# Reshaping a minibinder for the E2 domain of fly amyloid-beta-like protein

The target is the E2 domain of the amyloid-beta-like protein from Drosophila melanogaster, a relative of the human amyloid precursor protein. The site is a helical surface with hydrophobic side chains set among charged ones.

Target sequence: TSDPYFTHFDPHYEHQSYKVSQKRLEESHREKVTRVMKDWSDLEEKYQDMRLADPKAAQSFKQRMTARFQTSVQALEEEGNAEKHQLAAMHQQRVLAHINQRKREAMTCYTQALTEQPPNAHHVEKCLQKLLRALHKDRAHALAHYRHLLNSGGPGGLEAAASERPRTLERLIDIDRAVNQSMTMLKRYPELSAKIAQLMNDY

Starting binder, 76 residues: MKKELISKKEAKKILKTFERIFLNLSENKKVRKVIRKLFKKRLKAVDKDKKKEIDLKDIVDFLQEVYKLIVFLNKQ

A model of the two together, with the target as the first chain:
Amino acid sequence: TSDPYFTHFDPHYEHQSYKVSQKRLEESHREKVTRVMKDWSDLEEKYQDMRLADPKAAQSFKQRMTARFQTSVQALEEEGNAEKHQLAAMHQQRVLAHINQRKREAMTCYTQALTEQPPNAHHVEKCLQKLLRALHKDRAHALAHYRHLLNSGGPGGLEAAASERPRTLERLIDIDRAVNQSMTMLKRYPELSAKIAQLMNDY
Amino acid sequence: MKKELISKKEAKKILKTFERIFLNLSENKKVRKVIRKLFKKRLKAVDKDKKKEIDLKDIVDFLQEVYKLIVFLNKQ
């Protein structure tokens, strides 16, 4: 694709870059529709002139003109829908990649903190909090994405949501498993677990 | 794209031209009645507009929406 969004990726500006590209796409589509409508108006005026001189030739011209315009409008609609889908798909991929990167970083932080000799309770707590925050963001995005598909409206939106439901459920199950696994890892260290529970409850 | 402003006279000419075009897309009397009603309402809106000039974009947006409606109704 030729849109700068597809060739440049900065996670810090992903939302803004996506929104700018959406607006650019909408404006480009509107410009194309405007050109088609102006061309159709010009051809209709030519048809009216032709009716005066040769009515049978004019009728044939009108039929070909109408077919050409309908094909052009349909092609523009299909192009616009395909471009919207491609943009949304790339955005979703980039958001998921960022979420997964943060989860991996937090898990590494946590597992390394647990293997220190001796483990530092504050370090383990900070890494665990980082991991639980990353897992919470993963869950929130999974639910928001599913709700968006439901709210897209129309038969296509409901079909997309139904197709996505098993993947969303599996994603939520994996998140819960990661939370449970993280807590089980901590239970292997009873004194550390008690200190961390105290730290999380203290003011 | 630059904002393209047109006179009320030109806007009404475009609207009347496309009413004729769109009426040709369906022989169904109910669909044709809907087309005439929509264009009558839009032409009244141009007359009532306090601005001397109309953004061509707004006219084109209306035409696109009416076209989509005609395609939908013709499939029914």

The target's V33, M37, W40 and V73 form the hydrophobic middle of the site, with E27, R30 and E31 toward one end and E44 and E45 toward the other. The binder meets it with helix 1, helix 3 and an N-terminal loop. Every structure and change in binding described here comes from computation, not measurement. Each candidate is built on the best design so far and compared with it.

## Helix contacts and the N-terminus

The first candidate combines F22Y in helix 1 with L56K in helix 3 and scores far below the starting design. The original F22 only grazes the target's W40, and L56 is just within reach of the target's T34 and K38. Both replacements are more polar, which could disturb the binder's own packing, but the candidate cannot be placed reliably and neither mutation can be singled out.

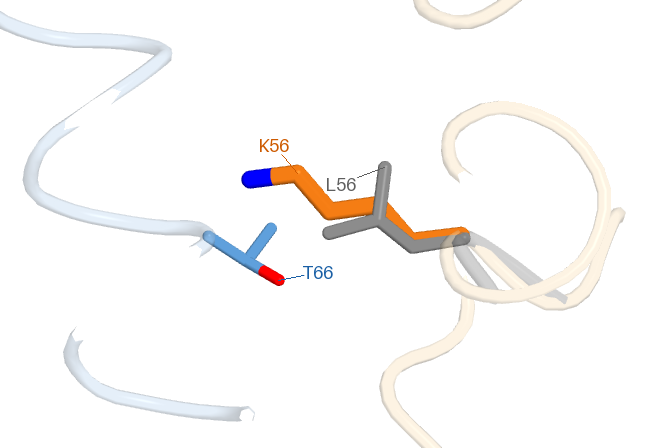
L56K near the target's T66, with the old binder laid onto the new pose; close-ups show the old side chain in gray, the new in orange and target residues in blue. These views use one predicted model apiece and draw its polar contacts as dashes; the discussion ignores those that don't recur across predictions.

K57R, in helix 3, is predicted to diminish binding. The lysine rests against the target's R30, close to a like charge. Arginine keeps that charge on a broader group and may be harder to accommodate, though its position is uncertain.

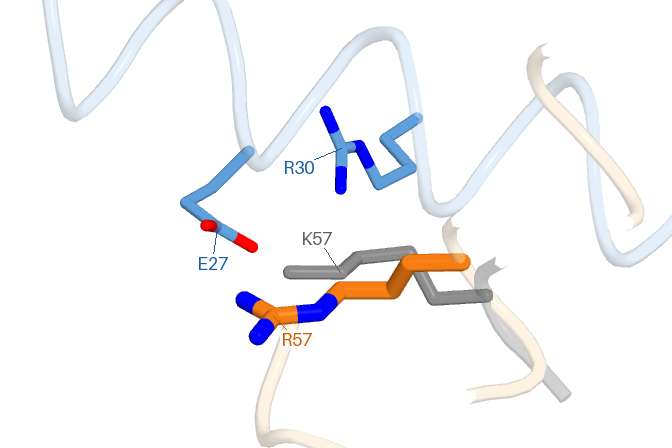
K57R with the target's E27 and R30.

M1T, at the tip of the loop, underperforms in silico. The methionine lies against the target's E31 and hydrogen-bonds to it through the backbone. A short, branched threonine may lack the reach for that packing, but there is no dependable model to check.

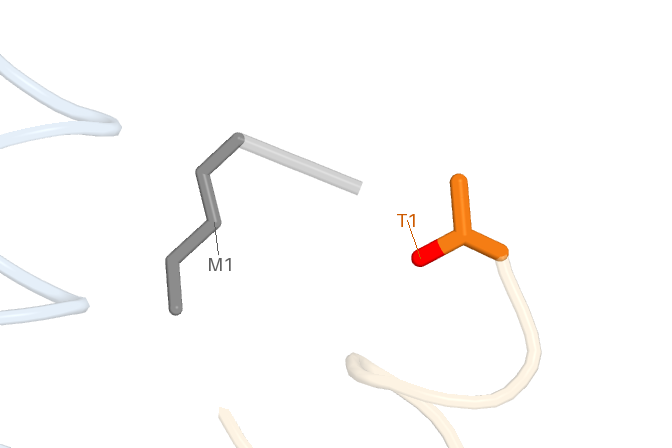
M1T, with the old binder laid onto the new pose and no target residue near enough to draw.

K68R, late in helix 3, is predicted to boost binding. Whereas lysine hardly reaches the target's E77, arginine forms a salt bridge with it, and the binder's M1 gains contact with the target's E27. Arginine's longer reach and flat guanidinium group, a natural partner for a carboxylate, probably close the gap. K68R is carried forward.

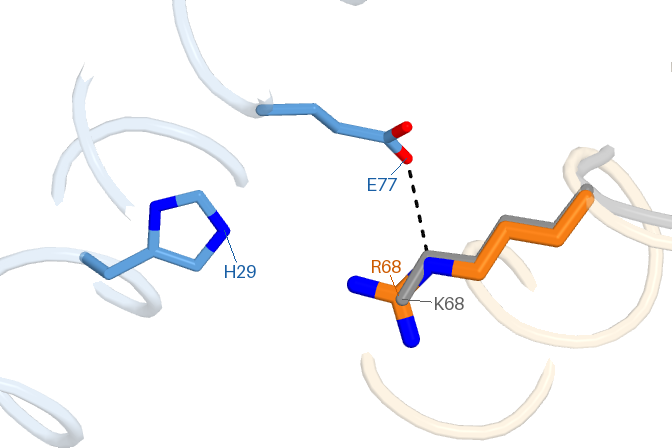
K68R with the target's H29 and E77.

## Around the target's W40

With F18M in helix 1, the binder outperforms the best design so far in silico. Phenylalanine sits against the target's M37, W40 and S41, while methionine keeps W40 and S41. Elsewhere, the binder's I14 and L56 settle against the target's K38 and T34, respectively. The binder's E4 switches its salt bridge from the target's K38 to R35, and the binder's N24 loses the target's K62. A flexible side chain in place of a rigid ring may let the helices seat better. F18M is kept alongside K68R.

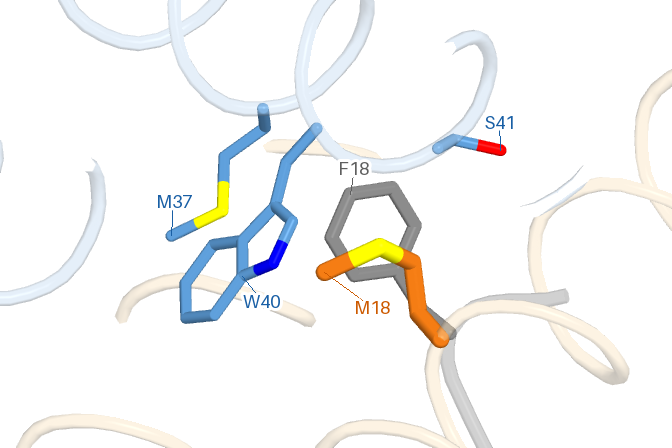
F18M with the target's M37, W40 and S41.

The Y67F candidate, altered in helix 3, is predicted to bind much more weakly. The tyrosine nestles against the target's W40, Q70 and V73, and the mutant has no trustworthy placement. Only the hydroxyl is removed, which suggests that it matters, although the modelled contacts do not show why.

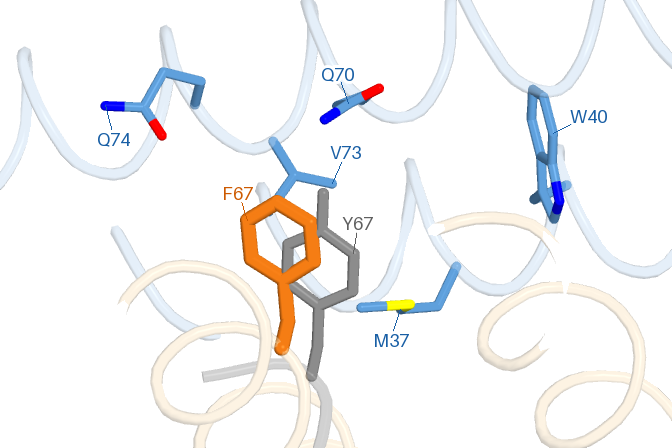
Y67F among the target's M37, W40, Q70, V73 and Q74.

Together, I14F and T17A in helix 1 score below the best design so far. The larger residue at 14 extends its contact from the target's K38 to M37 and S41. Alanine at 17 stays against the target's S41 and E44 but cannot make threonine's hydrogen bond to E45. The binder's M18 also leaves the target's W40, and its R20 loses a salt bridge to the target's E44. These losses may outweigh the added packing.

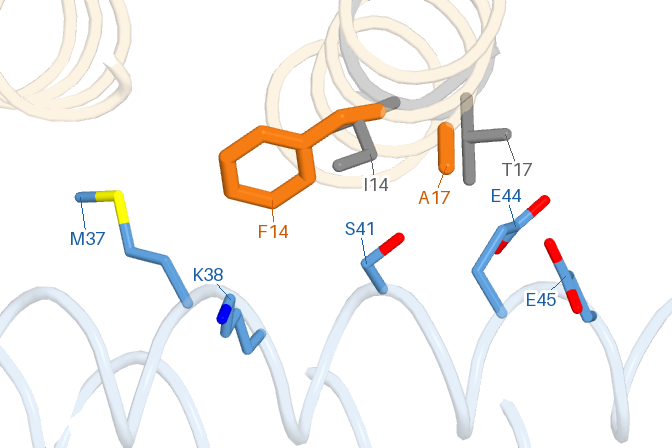
I14F and T17A with the target's M37, K38, S41, E44 and E45.

## The target's E77 and E45

R68Y is predicted to diminish binding sharply. It removes the charge that pairs with the target's E77, and the resulting complex is uncertain. Taken with the earlier lysine, this suggests that the position needs both positive charge and arginine's reach.

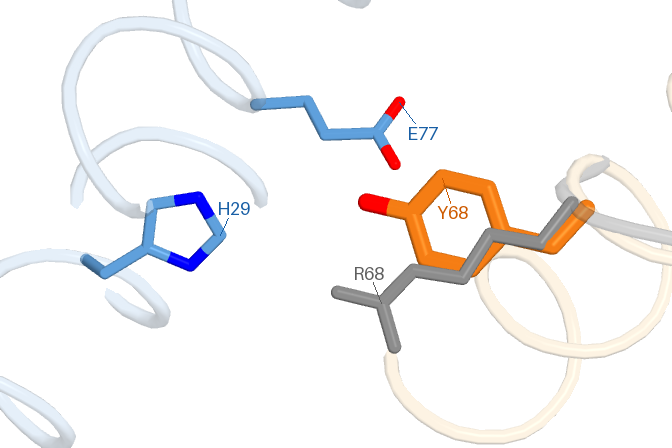
R68Y with the target's H29 and E77.

On its own, T17A falls far below the best design so far in silico. No clear binding arrangement emerges, but the mutation removes the hydroxyl that bonds to the target's E45, a plausible cost in this version of the binder. The drop is larger than with I14F present, a hint that its effect depends on the other residues.

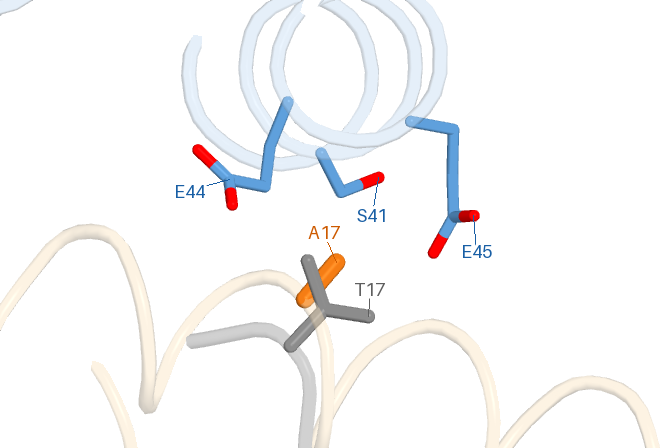
T17A with the target's S41, E44 and E45.

## Along the target helix from E27 to M37

Pairing I14F with K57R is predicted to weaken binding greatly. In the best design so far, K57 forms a salt bridge with the target's E27 and lies along R30, E31 and T34. Arginine retains only the like-charged R30. Meanwhile, position 14 trades the target's K38 for M37 and S41. The binder's M1 gains backbone hydrogen bonds to the target's E27, but its E4 and T17 lose their links to the target's R35 and E45. The result agrees with K57R alone, although both mutations may contribute.

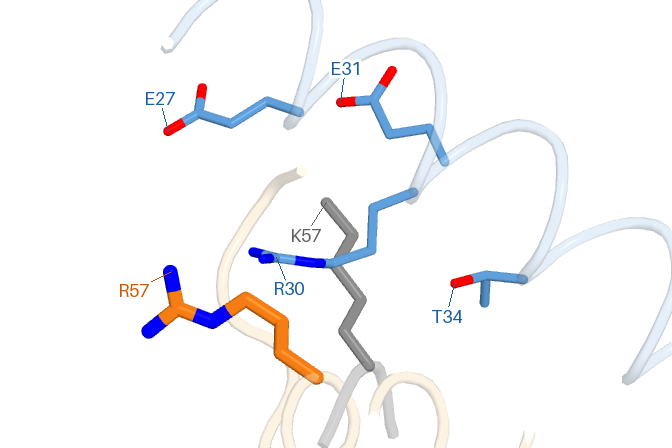
K57R with the target's E27, R30, E31 and T34.

K57W underperforms by a wide margin in silico. Tryptophan cannot replace lysine's salt bridge to the target's E27, and its bulky ring may fit poorly among charged neighbours. The model is too uncertain to show where it goes.

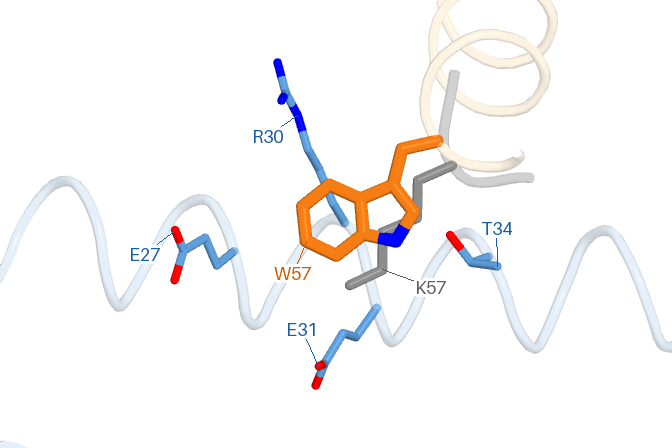
K57W with the target's E27, R30, E31 and T34.

Reversing a loop charge with E4K gives a candidate that scores far below the best design so far. Glutamate pairs with the target's R35, whereas lysine finds no lasting partner and is probably repelled by this basic stretch. The salt bridge from the binder's D58 to the target's R30 also disappears. New packing by the binder's N24 and L25 apparently does not compensate.

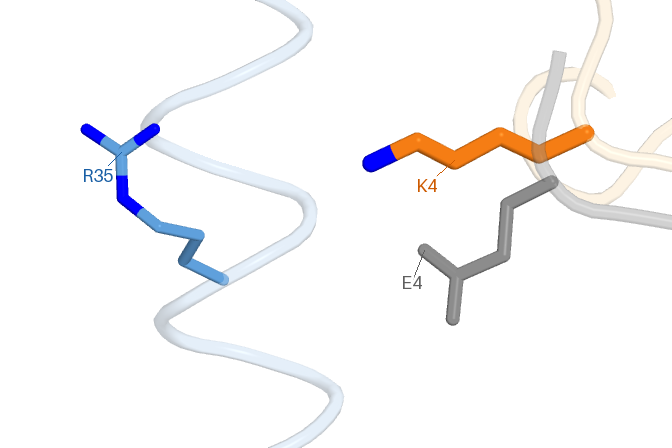
E4K with the target's R35.

V60Y, in helix 3, is predicted to diminish binding substantially. Valine fits against the target's V33, T34 and M37, in the middle of the interface. Tyrosine is probably too large for that space, an inference made without a reliable structure of the mutant.

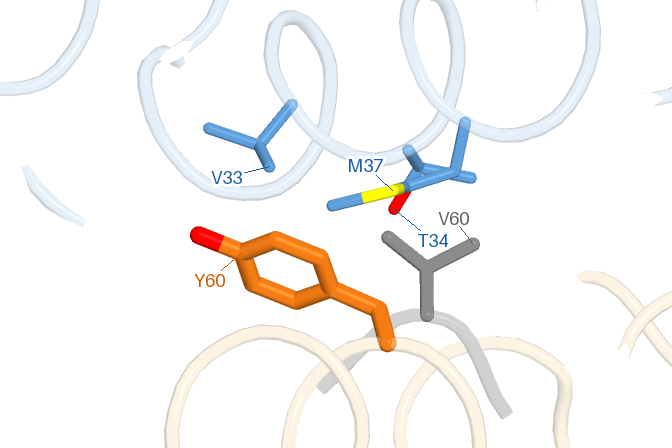
V60Y with the target's V33, T34 and M37.

## The charged ends of the site

K13H, in helix 1, scores below the best design so far. Lysine leans on the target's E45, and histidine keeps that contact while adding a hydrogen bond. However, the binder's E4 and D58 lose their salt bridges, and its L63 leaves the target's M37. Histidine is also mostly uncharged, so one local bond may not repay the weaker attraction and the losses elsewhere.

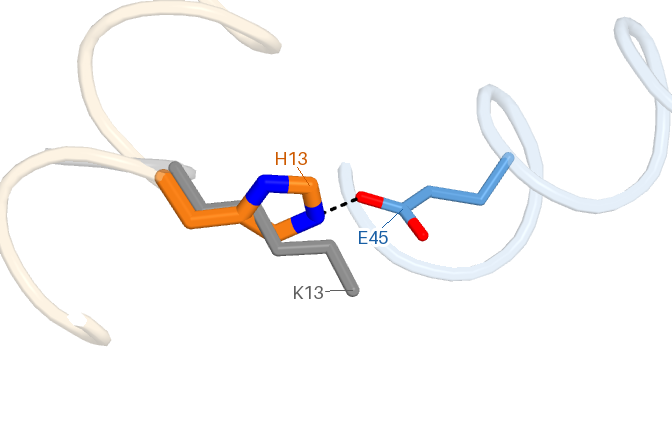
K13H with the target's E45.

With K57Y, the binder is predicted to bind far more weakly. As with tryptophan, a neutral ring replaces the partner of the target's E27, and the binder's position becomes unclear. Since arginine also scores lower, lysine's slender shape probably matters as well as its charge.

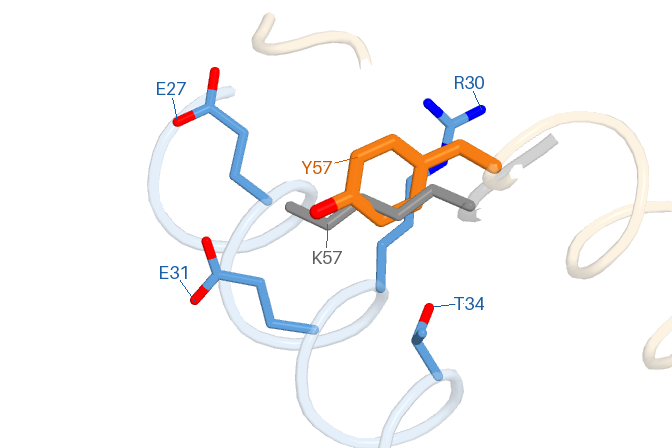
K57Y with the target's E27, R30, E31 and T34.

## The contact faces of helices 1 and 3

T17A combined with Q64L slightly outperforms the best design so far in silico. Alanine again touches the target's S41 and E44 without bonding to E45. In helix 3, leucine gives up glutamine's hydrogen bonds to the target's H29 and E77 and stays against V33.

Because T17A alone scores so poorly in the same background, Q64L appears to supply the compensation, though it is never tested by itself. The contacts do not explain the gain. Leucine favors helices and is easier to bury than an amide, which may help beside the target's V33. Both mutations are carried forward.

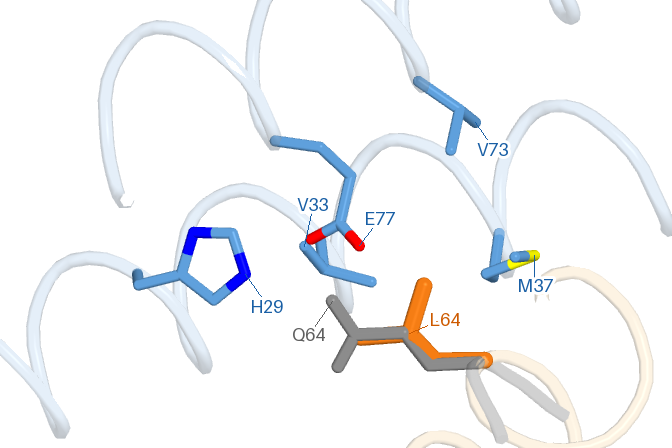
Q64L among the target's H29, V33, M37, V73 and E77.

M1R with A17H leaves predicted binding essentially unchanged. Arginine loses methionine's contact with the target's E31 and finds no stable substitute. Histidine keeps alanine's contacts, reaches the target's E45 and hydrogen-bonds to the side chain and backbone of the target's S41. A gain at one position may cancel a loss at the other, or both may be neutral. Neither mutation is kept.

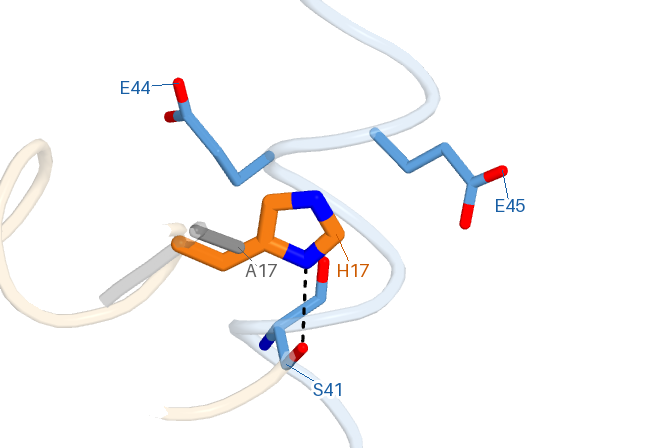
A17H with the target's S41, E44 and E45.

The candidate carrying K57F and the reversion L64Q is predicted to bind more weakly. By now K57 forms salt bridges with the target's E27 and E31; phenylalanine lies along the target's R30, E31 and T34 but cannot pair with a charge. Glutamine recovers its hydrogen bonds to the target's H29 and E77, while the binder's Y67 slips away from the target's W40 and Q70. Either mutation could account for the decline.

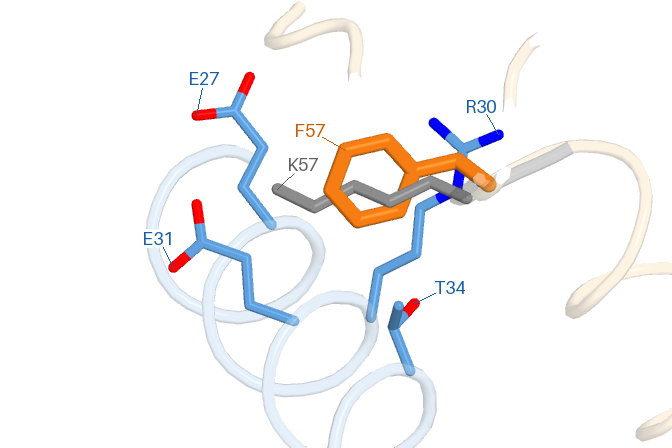
K57F with the target's E27, R30, E31 and T34.

I21T, in helix 1, scores slightly below the best design so far. Isoleucine rests against the target's W40 and E44. Threonine hydrogen-bonds to both and touches the target's W40 and F69, but the binder's K57 loses its salt bridges. The new bonds may not quite cover that loss and the cost of taking a hydroxyl out of water.

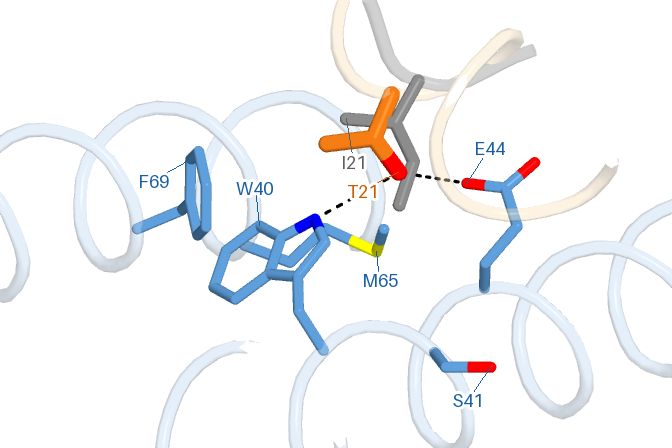
I21T among the target's W40, S41, E44, M65 and F69.

## The whole interface

The best design overall carries T17A, F18M, Q64L and K68R. It is predicted to bind much more tightly than the starting design, with moderate confidence in the modelled interface.

Final sequence: MKKELISKKEAKKILKAMERIFLNLSENKKVRKVIRKLFKKRLKAVDKDKKKEIDLKDIVDFLLEVYRLIVFLNKQ

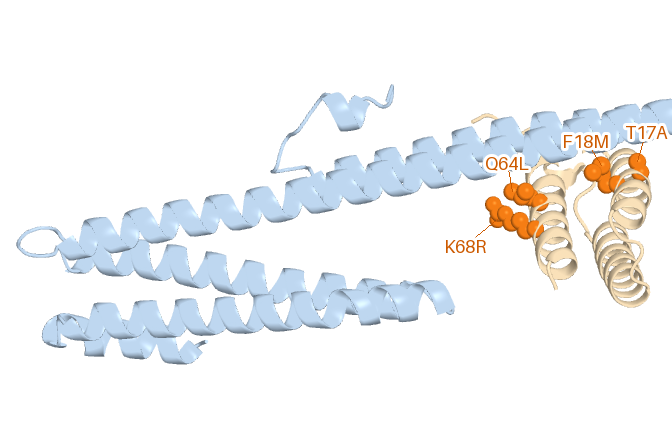
The final complex, with the target in pale blue, the binder in pale orange and the side chains of T17A, F18M, Q64L and K68R as orange spheres.

In the middle of this site, the predictions favor hydrophobic side chains of modest size. On the binder, that means a flexible methionine at 18 and isoleucine at 21 against the target's W40, with a compact valine at 60 and leucine at 64 against the target's V33. Binder position 67 favors tyrosine, hydroxyl included. Alanine at 17 is supported only in company with leucine at 64.

Around that core, they favor complementary charges of the appropriate shape: arginine at 68 for the target's E77, lysine at 57 for its E27 and E31, and glutamate at 4 for its R35. In the final model, the binder's D58 and D61 also pair with the target's R30, and the binder's R20 with the target's E44 and E45, though these positions are never varied.

The predictions argue against rings at binder positions 57, 60 and 68, arginine at 57, a reversed charge at 4, and threonine at 1. They also discourage adding a local hydrogen bond, as at 13 or 21, when salt bridges elsewhere are lost in exchange.